# An Antibody Fv against Peptide Methionine Sulfoxide Reductase from Nocardioides

The target is peptide methionine sulfoxide reductase from Nocardioides, possibly a single domain of it.

Target sequence (its residues are written without a prefix): MSGPDAVAALLARVPEGWSQASYDGRRWSVTRTTRAGGRSASVYAEALDGSAVVSTNAYALGEGWVLKPCEMPLAVVVDFLAGVETRPDPDRAPTGPD

Starting antibody Fv (H: heavy chain, L: light chain, each numbered sequentially): VH: QVQLQHSGGGLEQPGGSLRISCAASGFTFSDNSMSWVRQAPGKGLQWVSTIEMVLDETHYADSVRGRFTVSRDTSKNMVYLQMNSLRVEDTALYYCVKFGLFQSFWGQGTLVTVSS VL: DIQMTQSPATLSVSPGETVTLSCRASQSVNNALAWYRHKAGQAPMILVSGASSRGSGAPARFSGSGYGTEFTLTITSLQSEDFAVYYCLQILDEPYTFGQGTKVEVK

The predicted pose of the binder on its target:
């Protein structure tokens, strides 16, 4: 884990909303949700075979972003974000308030 | 091992004030959020307030906004709920809660009774 | 605020039956939806998080599904400890909101 700019780059690999993805030889469902006016986000991912979950919060602090994993080691989250290949589903893309 | 221990509670009159507390252990307190959830007699669960400690943000249900204040003392791993301008409808069992991905942790609850 | 509406309000069933509980959100909550079982005298127990991920210690007979505004919890082969009140909870936007609960009771 190299620093705050590296975390921002990792987060950018996951588009907002729900996506289909591939990681570690499995297909995944991945959801990124932005909160606090863009000052925080969460990423929740689940292997479609039910074998694994990856979950983290992220916060924009000072000079960069920080990951706070949800009940799992940081390395699990970092490895997932670095290796995941996402394909957004346009039929499930978020819509505006209206 | 996550443990949440309540203190405080009791009987107050409408318009009165009360502070309830929750001592937390078994996780990195400053990296987490803590919530208050209440259950009025014969009613369901109602979220009351959350303090998110990384950004130091507080959030409240509309029914308590402006009357209740959630706060923390990181040096003591304590969360507090200051309840002012109490109303009869605030009567409930109040839980402090750490919501989690795979397991949620709930304190034993503390009873707050507001009556004349 | 995002309102969560559960149905049915009460469900009368026999042990061993398969039941499905519903939860509807007033606006999309994506998959930020959890299900809890609340037995009298005990703390609520998380059964499902992220709409479909089974919670730690939740029996395999519980499964969740849904995305956006409509969610279900299915209990296969209902056991005696499953006669309880069930809540859905959205954690997408504050204020976080519970549904009003579904009481599952013995027929």
């Amino acid at each position: 884990m190299s620093g705050p700019d590296a975390v921002a780059a990792l987060l950018a690999r996951v588009p907002e909303g729900w996506s289909q993805a591939s990681y570690d030889g499995r297909r995944w469902s991945v959801t990124r949700t932005t909160r606090a006016g863009g000052r925080s986000a969460s990423v929740y991912a689940e292997a479609l075979d039910g074998s694994a979950v990856v979950s983290t919060n992220a916060y924009a602090l000072g000079e960069g972003w920080v990951l706070k994993p949800c009940e799992m080691p940081l390395a699990v989250v970092v490895d997932f974000l670095a290796g995941v290949e996402t394909r957004p589903d346009p039929d499930r893309a978020p819509t505006g308030p209206d | 091992q996550v443990q949440l221990q309540h203190s405080g509670g009791g009987l107050e009159q409408p318009g009165g004030s009360l502070r309830i507390s929750c001592a937390a252990s078994g996780f990195t307190f400053s990296d987490n959020s803590m919530s208050w959830v209440r259950q009025a007699p014969g009613k369901g669960l109602q979220w009351v307030s959350t303090i998110e400690m990384v950004l130091d943000e507080t959030h409240y249900a509309d029914s308590v906004r402006g009357r209740f204040t959630v706060s923390r003392d990181t040096s003591k791993n304590m969360v507090y709920l200051q309840m002012n301008s109490l109303r009869v409808e605030d009567t409930a069992l109040y839980y402090c809660v750490k919501f989690g991905l795979f397991q949620s942790f709930w304190g034993q609850g503390t009873l707050v009774t507001v009556s004349s | 605020d995002i309102q969560m509406t559960q149905s049915p309000a009460t469900l009368s069933v026999s042990p061993g039956e398969t039941v499905t509980l519903s939860c509807r959100a007033s606006q999309s909550v994506n998959n930020a939806l959890a299900w809890y079982r609340h037995k009298a005298g005990q703390a609520p127990m998380i059964l499902v998080s992220g709409a479909s991920s089974r919670g730690s210690g939740a029996p395999a007979r519980f499964s969740g599904s849904g995305y956006g505004t409509e969610f279900t919890l299915t209990i296969t082969s209902l056991q005696s400890e499953d006669f309880a009140v069930y809540y859905c909870l959205q954690i997408l936007d504050e204020p976080y909101t519970f549904g009003q609960g579904t009481k599952v009771e013995v027929k």

Structures and outcomes alike were computed; every change in binding reported here is a prediction, not a measurement.

Mutant 1. Two substitutions were made together in the starting design, H:E57Y + L:L92Q. H:Glu57, in CDR-H2, formed a salt bridge with Arg39 of the target, and L:Leu92, in CDR-L3, gave a backbone hydrogen bond to Arg35. Introducing H:E57Y + L:L92Q was predicted to lower binding to the target greatly, and the starting design remained the incumbent. The model offered no trustworthy placement for either new residue. Loss of the negative charge facing Arg39 may have contributed, but the pair cannot be separated.

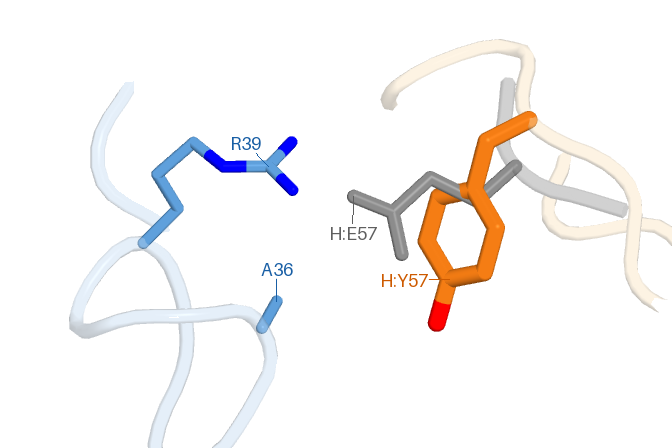
Close-up of H:E57Y, laid onto the earlier design's pose, with the old side chain in gray, the new one in orange and target residues Ala36 and Arg39 in blue. Only one of the repeated predictions is pictured each time, with dashes for its possible hydrogen bonds; the text counts only contacts that most of the models share.

Mutant 2. The substitution was L:A51L, in CDR-L2, where the alanine had no steady contact with the target. Under the L:A51L variant, interaction with the target was predicted to be favoured, and the mutant became the incumbent. L:Leu51 packed against Glu46 and gave it a backbone hydrogen bond, as did the neighbouring L:Ser52. The larger side chain probably reached a surface that alanine was too short to touch.

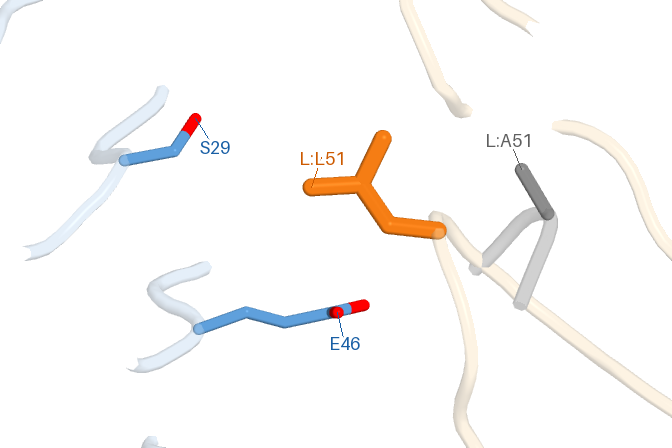
Close-up of L:A51L, with the old binder laid onto the new pose and target residues Ser29 and Glu46 drawn.

Mutant 3. The substitution was L:S53D, also in CDR-L2. L:Ser53 hydrogen-bonded to Tyr44 of the target. Should the binder carry L:S53D, its predicted affinity would hold roughly steady, so the incumbent stayed. The pose shifted. L:Asp53 gave a backbone hydrogen bond to Glu46 but set a like charge beside it, while H:Lys98 gained a salt bridge with Glu71 and H:Leu101 and H:Phe102 lost their backbone hydrogen bonds to that residue. Gains and losses may simply have offset one another.

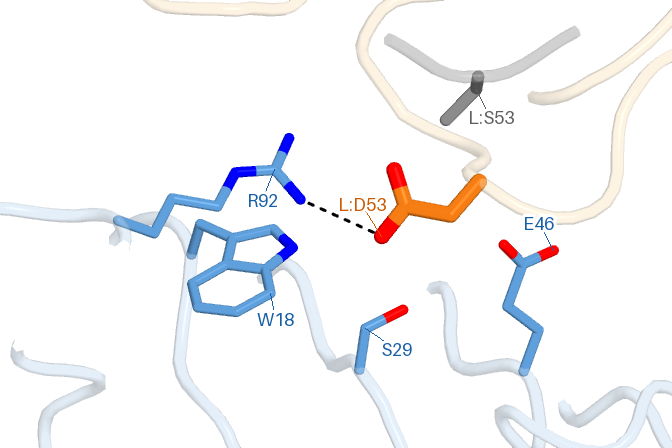
Close-up of L:S53D, with the old binder laid onto the new pose and target residues Trp18, Ser29, Glu46 and Arg92 drawn.

Mutant 4. The substitution was H:D31Q, in CDR-H1. H:Asp31 packed against Lys68 of the target and formed a salt bridge with it. The H:D31Q variant, modelled in complex with the target, was seemingly a weaker binder, and it was set aside. H:Gln31 only grazed Lys68, and hydrogen bonds from L:Ser52 and L:Ser53 disappeared as the pose moved. Glutamine is similar in character but uncharged, so the lost ion pair is the likely cause.

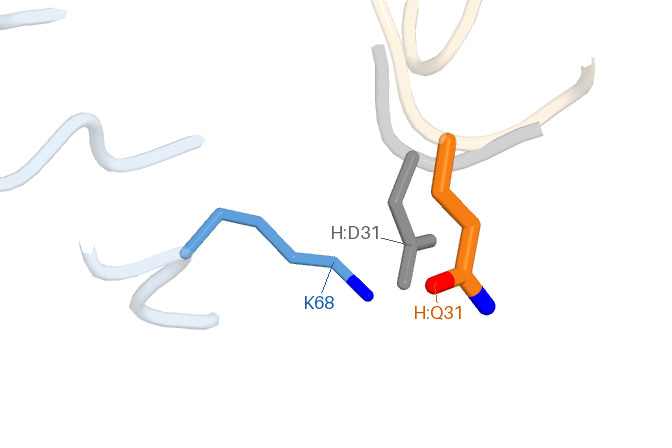
Close-up of H:D31Q, with target residue Lys68 drawn.

Mutant 5. Two CDR-H2 substitutions were combined, H:V54T + H:E57N. H:Val54 packed against Tyr59 of the target, and H:Glu57 held its salt bridge with Arg39. H:V54T + H:E57N in the binder, when compared with the incumbent, produced much looser predicted binding, and the incumbent was retained. Neither new residue could be placed with confidence. One change reduced apolar character and the other removed a charge; either or both may have been responsible.

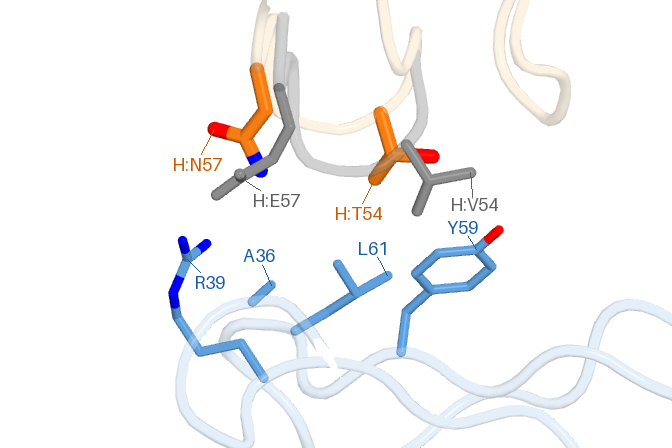
Close-up of H:V54T + H:E57N, laid onto the earlier design's pose, with target residues Ala36, Arg39, Tyr59 and Leu61 drawn.

Mutant 6. The substitution was H:F102Y, in CDR-H3, which adds a single hydroxyl group. H:Phe102 packed against Glu71 of the target and gave it a backbone hydrogen bond. Introducing H:F102Y was predicted to lower binding to the target, and the mutant was not carried forward. The backbone hydrogen bond survived but the packing did not, and a new hydrogen bond from H:Glu52 to Tyr59 evidently did not compensate. The added polar group probably suited this packed position poorly.

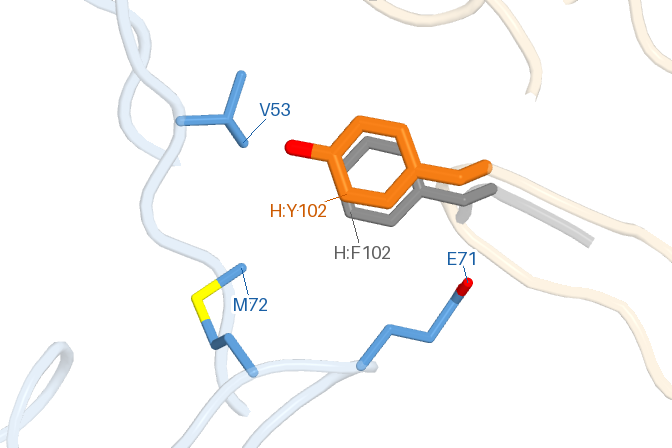
Close-up of H:F102Y, with target residues Val53, Glu71 and Met72 drawn.

Mutant 7. The substitutions were H:E57W + H:F102Y, the second repeated from the preceding mutant. At stake were the salt bridge of H:Glu57 with Arg39 and the contacts of H:Phe102 with Glu71. Under the H:E57W + H:F102Y variant, interaction with the target was predicted to be strongly disfavoured, and the incumbent stood. No reliable pose emerged for either residue. Since H:F102Y alone had fallen less far, H:E57W probably added harm, consistent with the loss of a negative charge near Arg39.

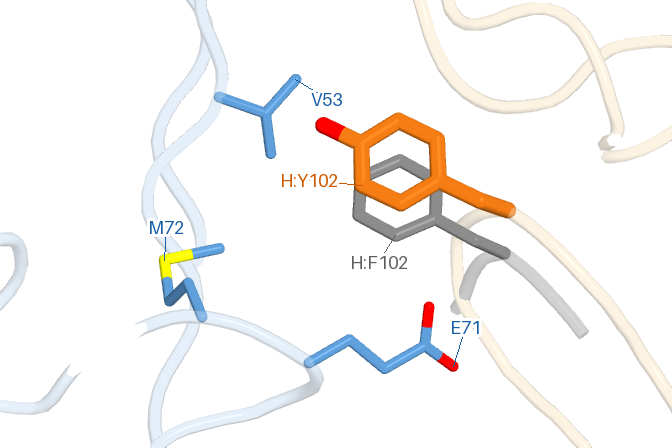
Close-up of H:F102Y in the H:E57W + H:F102Y mutant, with target residues Val53, Glu71 and Met72 drawn.

Mutant 8. The substitution was H:D31Y, returning to the CDR-H1 residue that packed against Lys68 and paired with its charge. Should the binder carry H:D31Y, its affinity for the target would be expected to fall, and the incumbent was kept. H:Tyr31 found no steady contact, and the shifted pose lost hydrogen bonds from L:Ser52, L:Ser53 and L:Leu92. As with glutamine, the negative charge was gone; an aromatic ring did not replace it.

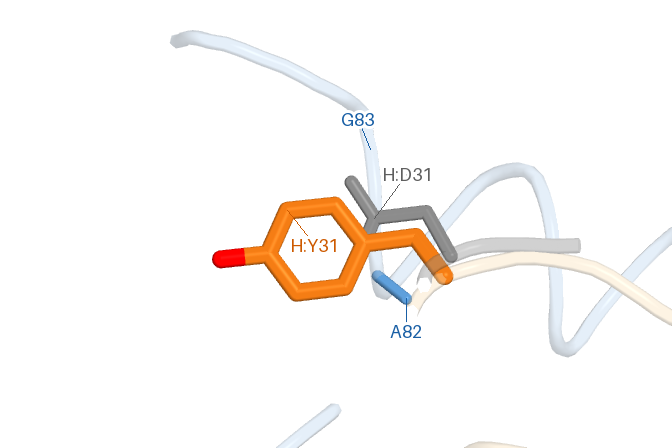
Close-up of H:D31Y, with the old binder laid onto the new pose and target residues Ala82 and Gly83 drawn.

Mutant 9. The substitution was H:V54S, tested alone in CDR-H2, where H:Val54 packed against Tyr59 of the target. The H:V54S variant, modelled in complex with the target, was seemingly a much weaker binder, and it was discarded. The model gave no dependable placement for H:Ser54. Serine is smaller and more polar than valine, and so probably a poor partner for the tyrosine.

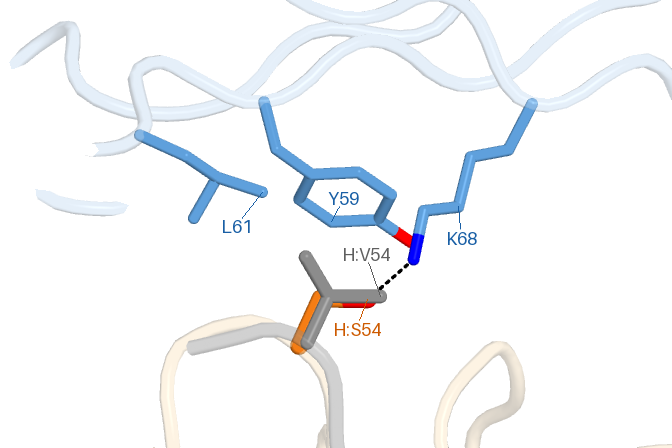
Close-up of H:V54S, with target residues Tyr59, Leu61 and Lys68 drawn.

Mutant 10. The substitution was L:S49Y, in the light-chain framework, where the serine merely brushed Tyr44 and Glu46 of the target. L:S49Y in the binder, when compared with the incumbent, produced roughly equivalent predicted binding, so nothing was carried forward. L:Tyr49 made no steady contact. Elsewhere H:Lys98 gained a salt bridge with Glu71, while H:Leu101 and H:Phe102 lost backbone hydrogen bonds to it. A position with so little contact before or after might well be tolerant.

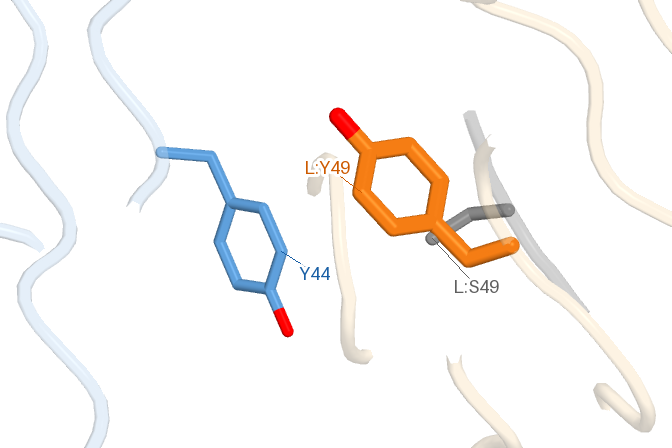
Close-up of L:S49Y, with the old binder laid onto the new pose and target residue Tyr44 drawn.

Mutant 11. The substitution was H:G100K, in CDR-H3, where the glycine lay close to Glu71 of the target but scarcely met it. Introducing H:G100K was predicted to leave binding to the target about intact, and the incumbent stayed. H:Lys100 packed against Cys70 and formed a salt bridge with Glu71, as opposite charges would suggest. In the shifted pose, however, H:Leu101 and H:Phe102 gave up their backbone hydrogen bonds to Glu71, which may have cancelled the gain.

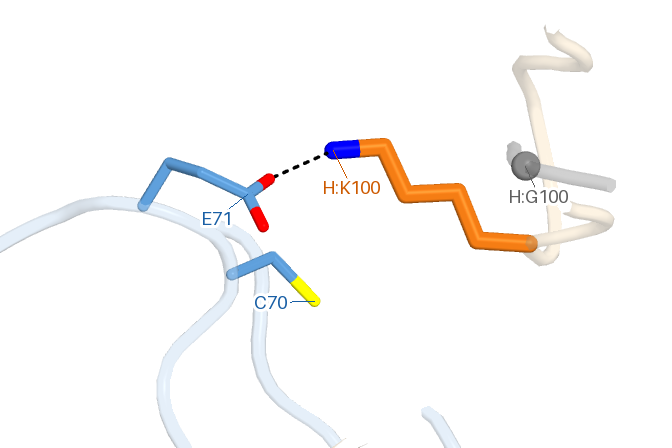
Close-up of H:G100K, with the old binder laid onto the new pose and target residues Cys70 and Glu71 drawn.

Mutant 12. The substitution was H:V54G, which removed the side chain that packed against Tyr59. Under the H:V54G variant, interaction with the target was predicted to be disfavoured, and the incumbent was unchanged. The binder settled in a different pose, with H:Gly54 only skimming Ala6, Leu10, Val78 and Ala82. Like serine, glycine offers less apolar surface than valine, the likeliest reason for the loss.

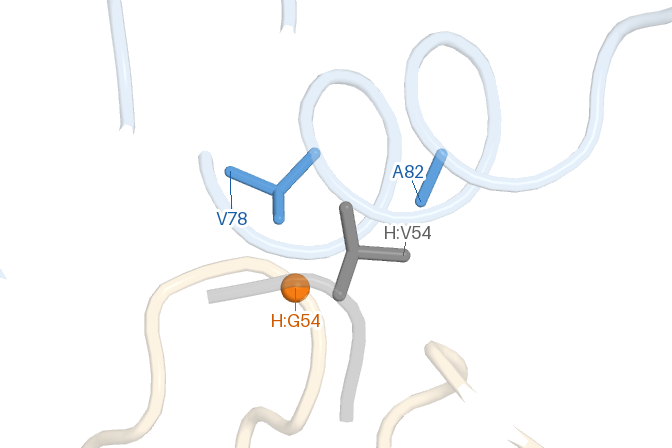
Close-up of H:V54G, with the old binder laid onto the new pose and target residues Val78 and Ala82 drawn.

Mutant 13. Two substitutions were made together, H:M34L in CDR-H1 and L:A32V in CDR-L1. Neither original residue had a steady contact with the target. Should the binder carry H:M34L + L:A32V, its affinity for the target would be expected to rise greatly, and the double mutant became the incumbent. L:Val32 packed against Thr31, H:Leu101 against Val53 and L:Asn30 against Trp18, although hydrogen bonds from L:Ser52 and L:Ser53 were lost. H:Leu34 still touched nothing steadily. The larger L:Val32 plausibly helped, but the shares of the two changes remain unknown.

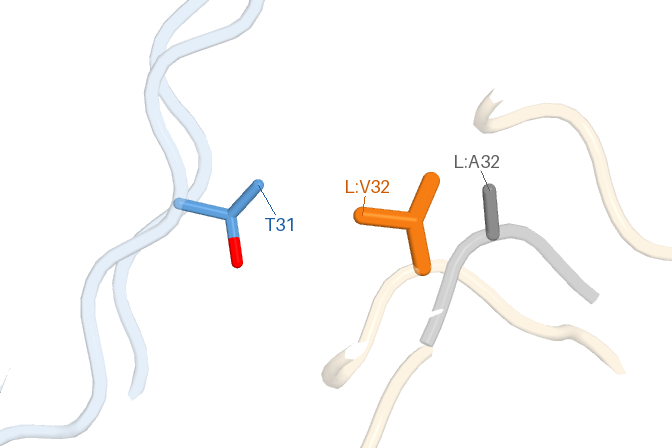
Close-up of L:A32V, with target residue Thr31 drawn.

Mutant 14. The substitution was L:L51A, restoring the original alanine in CDR-L2 on the new background. L:Leu51 packed against Glu46 of the target and gave it a backbone hydrogen bond. The L:L51A variant, modelled in complex with the target, was seemingly a much weaker binder, and L:Leu51 was retained. The alanine had no steady contact, and H:Leu101 lost its packing on Tyr44 and Val53. The shorter side chain probably could not maintain the contact with Glu46.

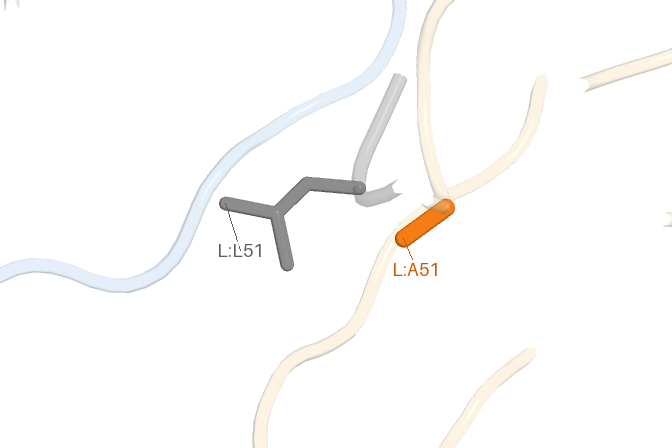
Close-up of L:L51A, with the old binder laid onto the new pose and no target residue close enough to be drawn.

Mutant 15. The substitution was L:Y96F, in CDR-L3, removing a hydroxyl group from a residue that made only glancing contact with Arg35 of the target. L:Y96F in the binder, when compared with the incumbent, produced about equivalent predicted binding, and the incumbent was kept. L:Phe96 met Arg35 just as lightly, so the hydroxyl was probably of little consequence.

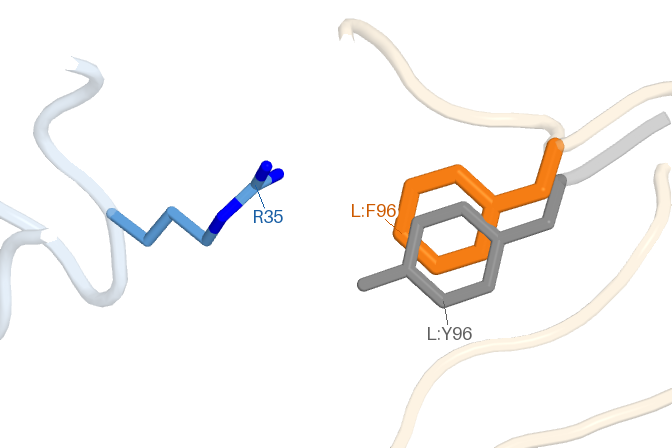
Close-up of L:Y96F, with target residue Arg35 drawn.

Mutant 16. The substitution was H:G100H, at the CDR-H3 glycine that lay near Glu71. Introducing H:G100H was predicted to raise binding to the target, and the mutant became the incumbent. H:His100 packed against Cys70, H:Lys98 formed a salt bridge with Glu71, and H:Phe102 packed against Tyr44 and Ala45; H:Leu101 lost its backbone hydrogen bond to Glu71. A side chain here can clearly reach Cys70, but lysine did so too without benefit on an earlier background. The contacts do not explain that difference.

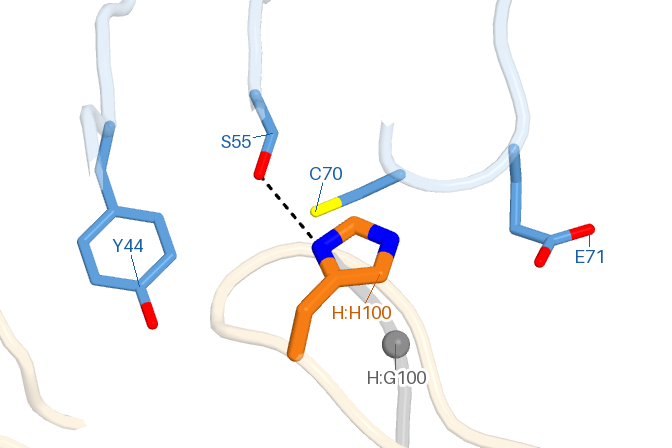
Close-up of H:G100H, with the old binder laid onto the new pose and target residues Tyr44, Ser55, Cys70 and Glu71 drawn.

Mutant 17. The substitution was H:L55E, in CDR-H2, where the leucine packed against Arg39 and Tyr59 of the target. Under the H:L55E variant, interaction with the target was predicted to be disfavoured, and the incumbent held. H:Glu55 made no steady contact. H:Glu52 gained a salt bridge with Arg35, but L:Ile91 and L:Leu92 lost their backbone hydrogen bonds to that residue. Exchanging an apolar side chain for a charged one probably sacrificed the packing.

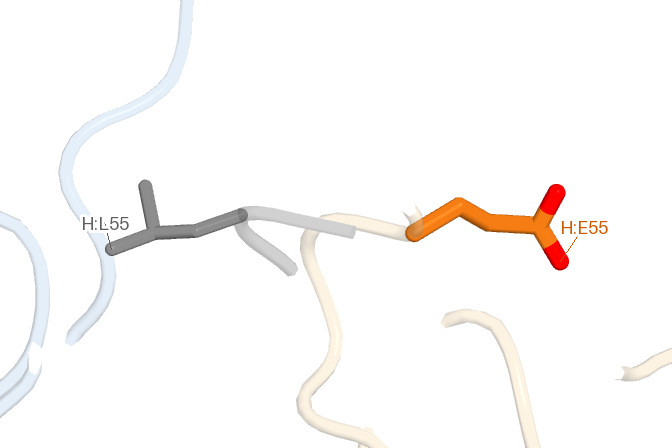
Close-up of H:L55E, with the old binder laid onto the new pose and no target residue close enough to be drawn.

The overall best was therefore the H:G100H mutant, which also carried L:A51L, H:M34L and L:A32V. It was predicted to bind far better than the starting design.

Final design: VH: QVQLQHSGGGLEQPGGSLRISCAASGFTFSDNSLSWVRQAPGKGLQWVSTIEMVLDETHYADSVRGRFTVSRDTSKNMVYLQMNSLRVEDTALYYCVKFHLFQSFWGQGTLVTVSS VL: DIQMTQSPATLSVSPGETVTLSCRASQSVNNVLAWYRHKAGQAPMILVSGLSSRGSGAPARFSGSGYGTEFTLTITSLQSEDFAVYYCLQILDEPYTFGQGTKVEVK

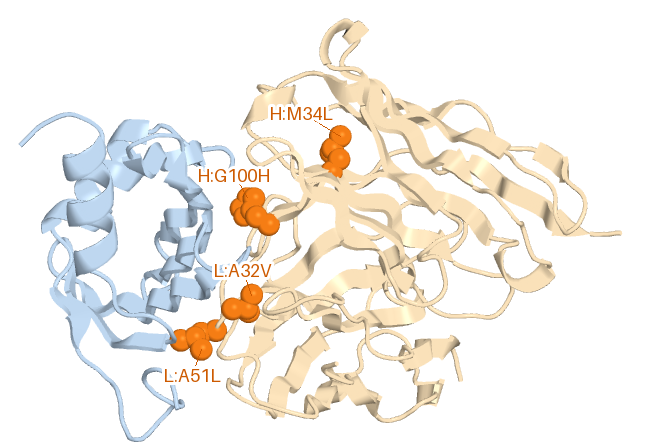
The whole final complex, with the target in pale blue, the binder in pale orange and the side chains that differ from the start as orange spheres.

The predictions favor a binder that matches several distinct patches of this target. Lys68 calls for a negative charge at H:31: aspartate served, whereas glutamine and tyrosine did not. Beside it, Tyr59 and Arg39 favor apolar side chains at H:54 and H:55. Serine and glycine at H:54 and glutamate at H:55 were all predicted to weaken binding. Glutamate at H:57 is best kept opposite Arg39, though every change there came with another, so its own weight is unproven.

In CDR-H3, H:102 favors phenylalanine over tyrosine, and H:100 can accept a side chain that reaches Cys70, with histidine the better supported choice. In the light chain, leucine at L:51 has the clearest support, since gaining it helped and losing it hurt; it answers Glu46 by packing and through its backbone. Valine at L:32 is promising against Thr31, but its benefit was never separated from that of H:M34L. Positions L:49, L:53 and L:96 tolerated the single changes tried and offer less leverage. The main things to avoid are removing charge opposite Lys68, placing polar or charged groups where H:Val54 and H:Leu55 pack, and shortening L:Leu51.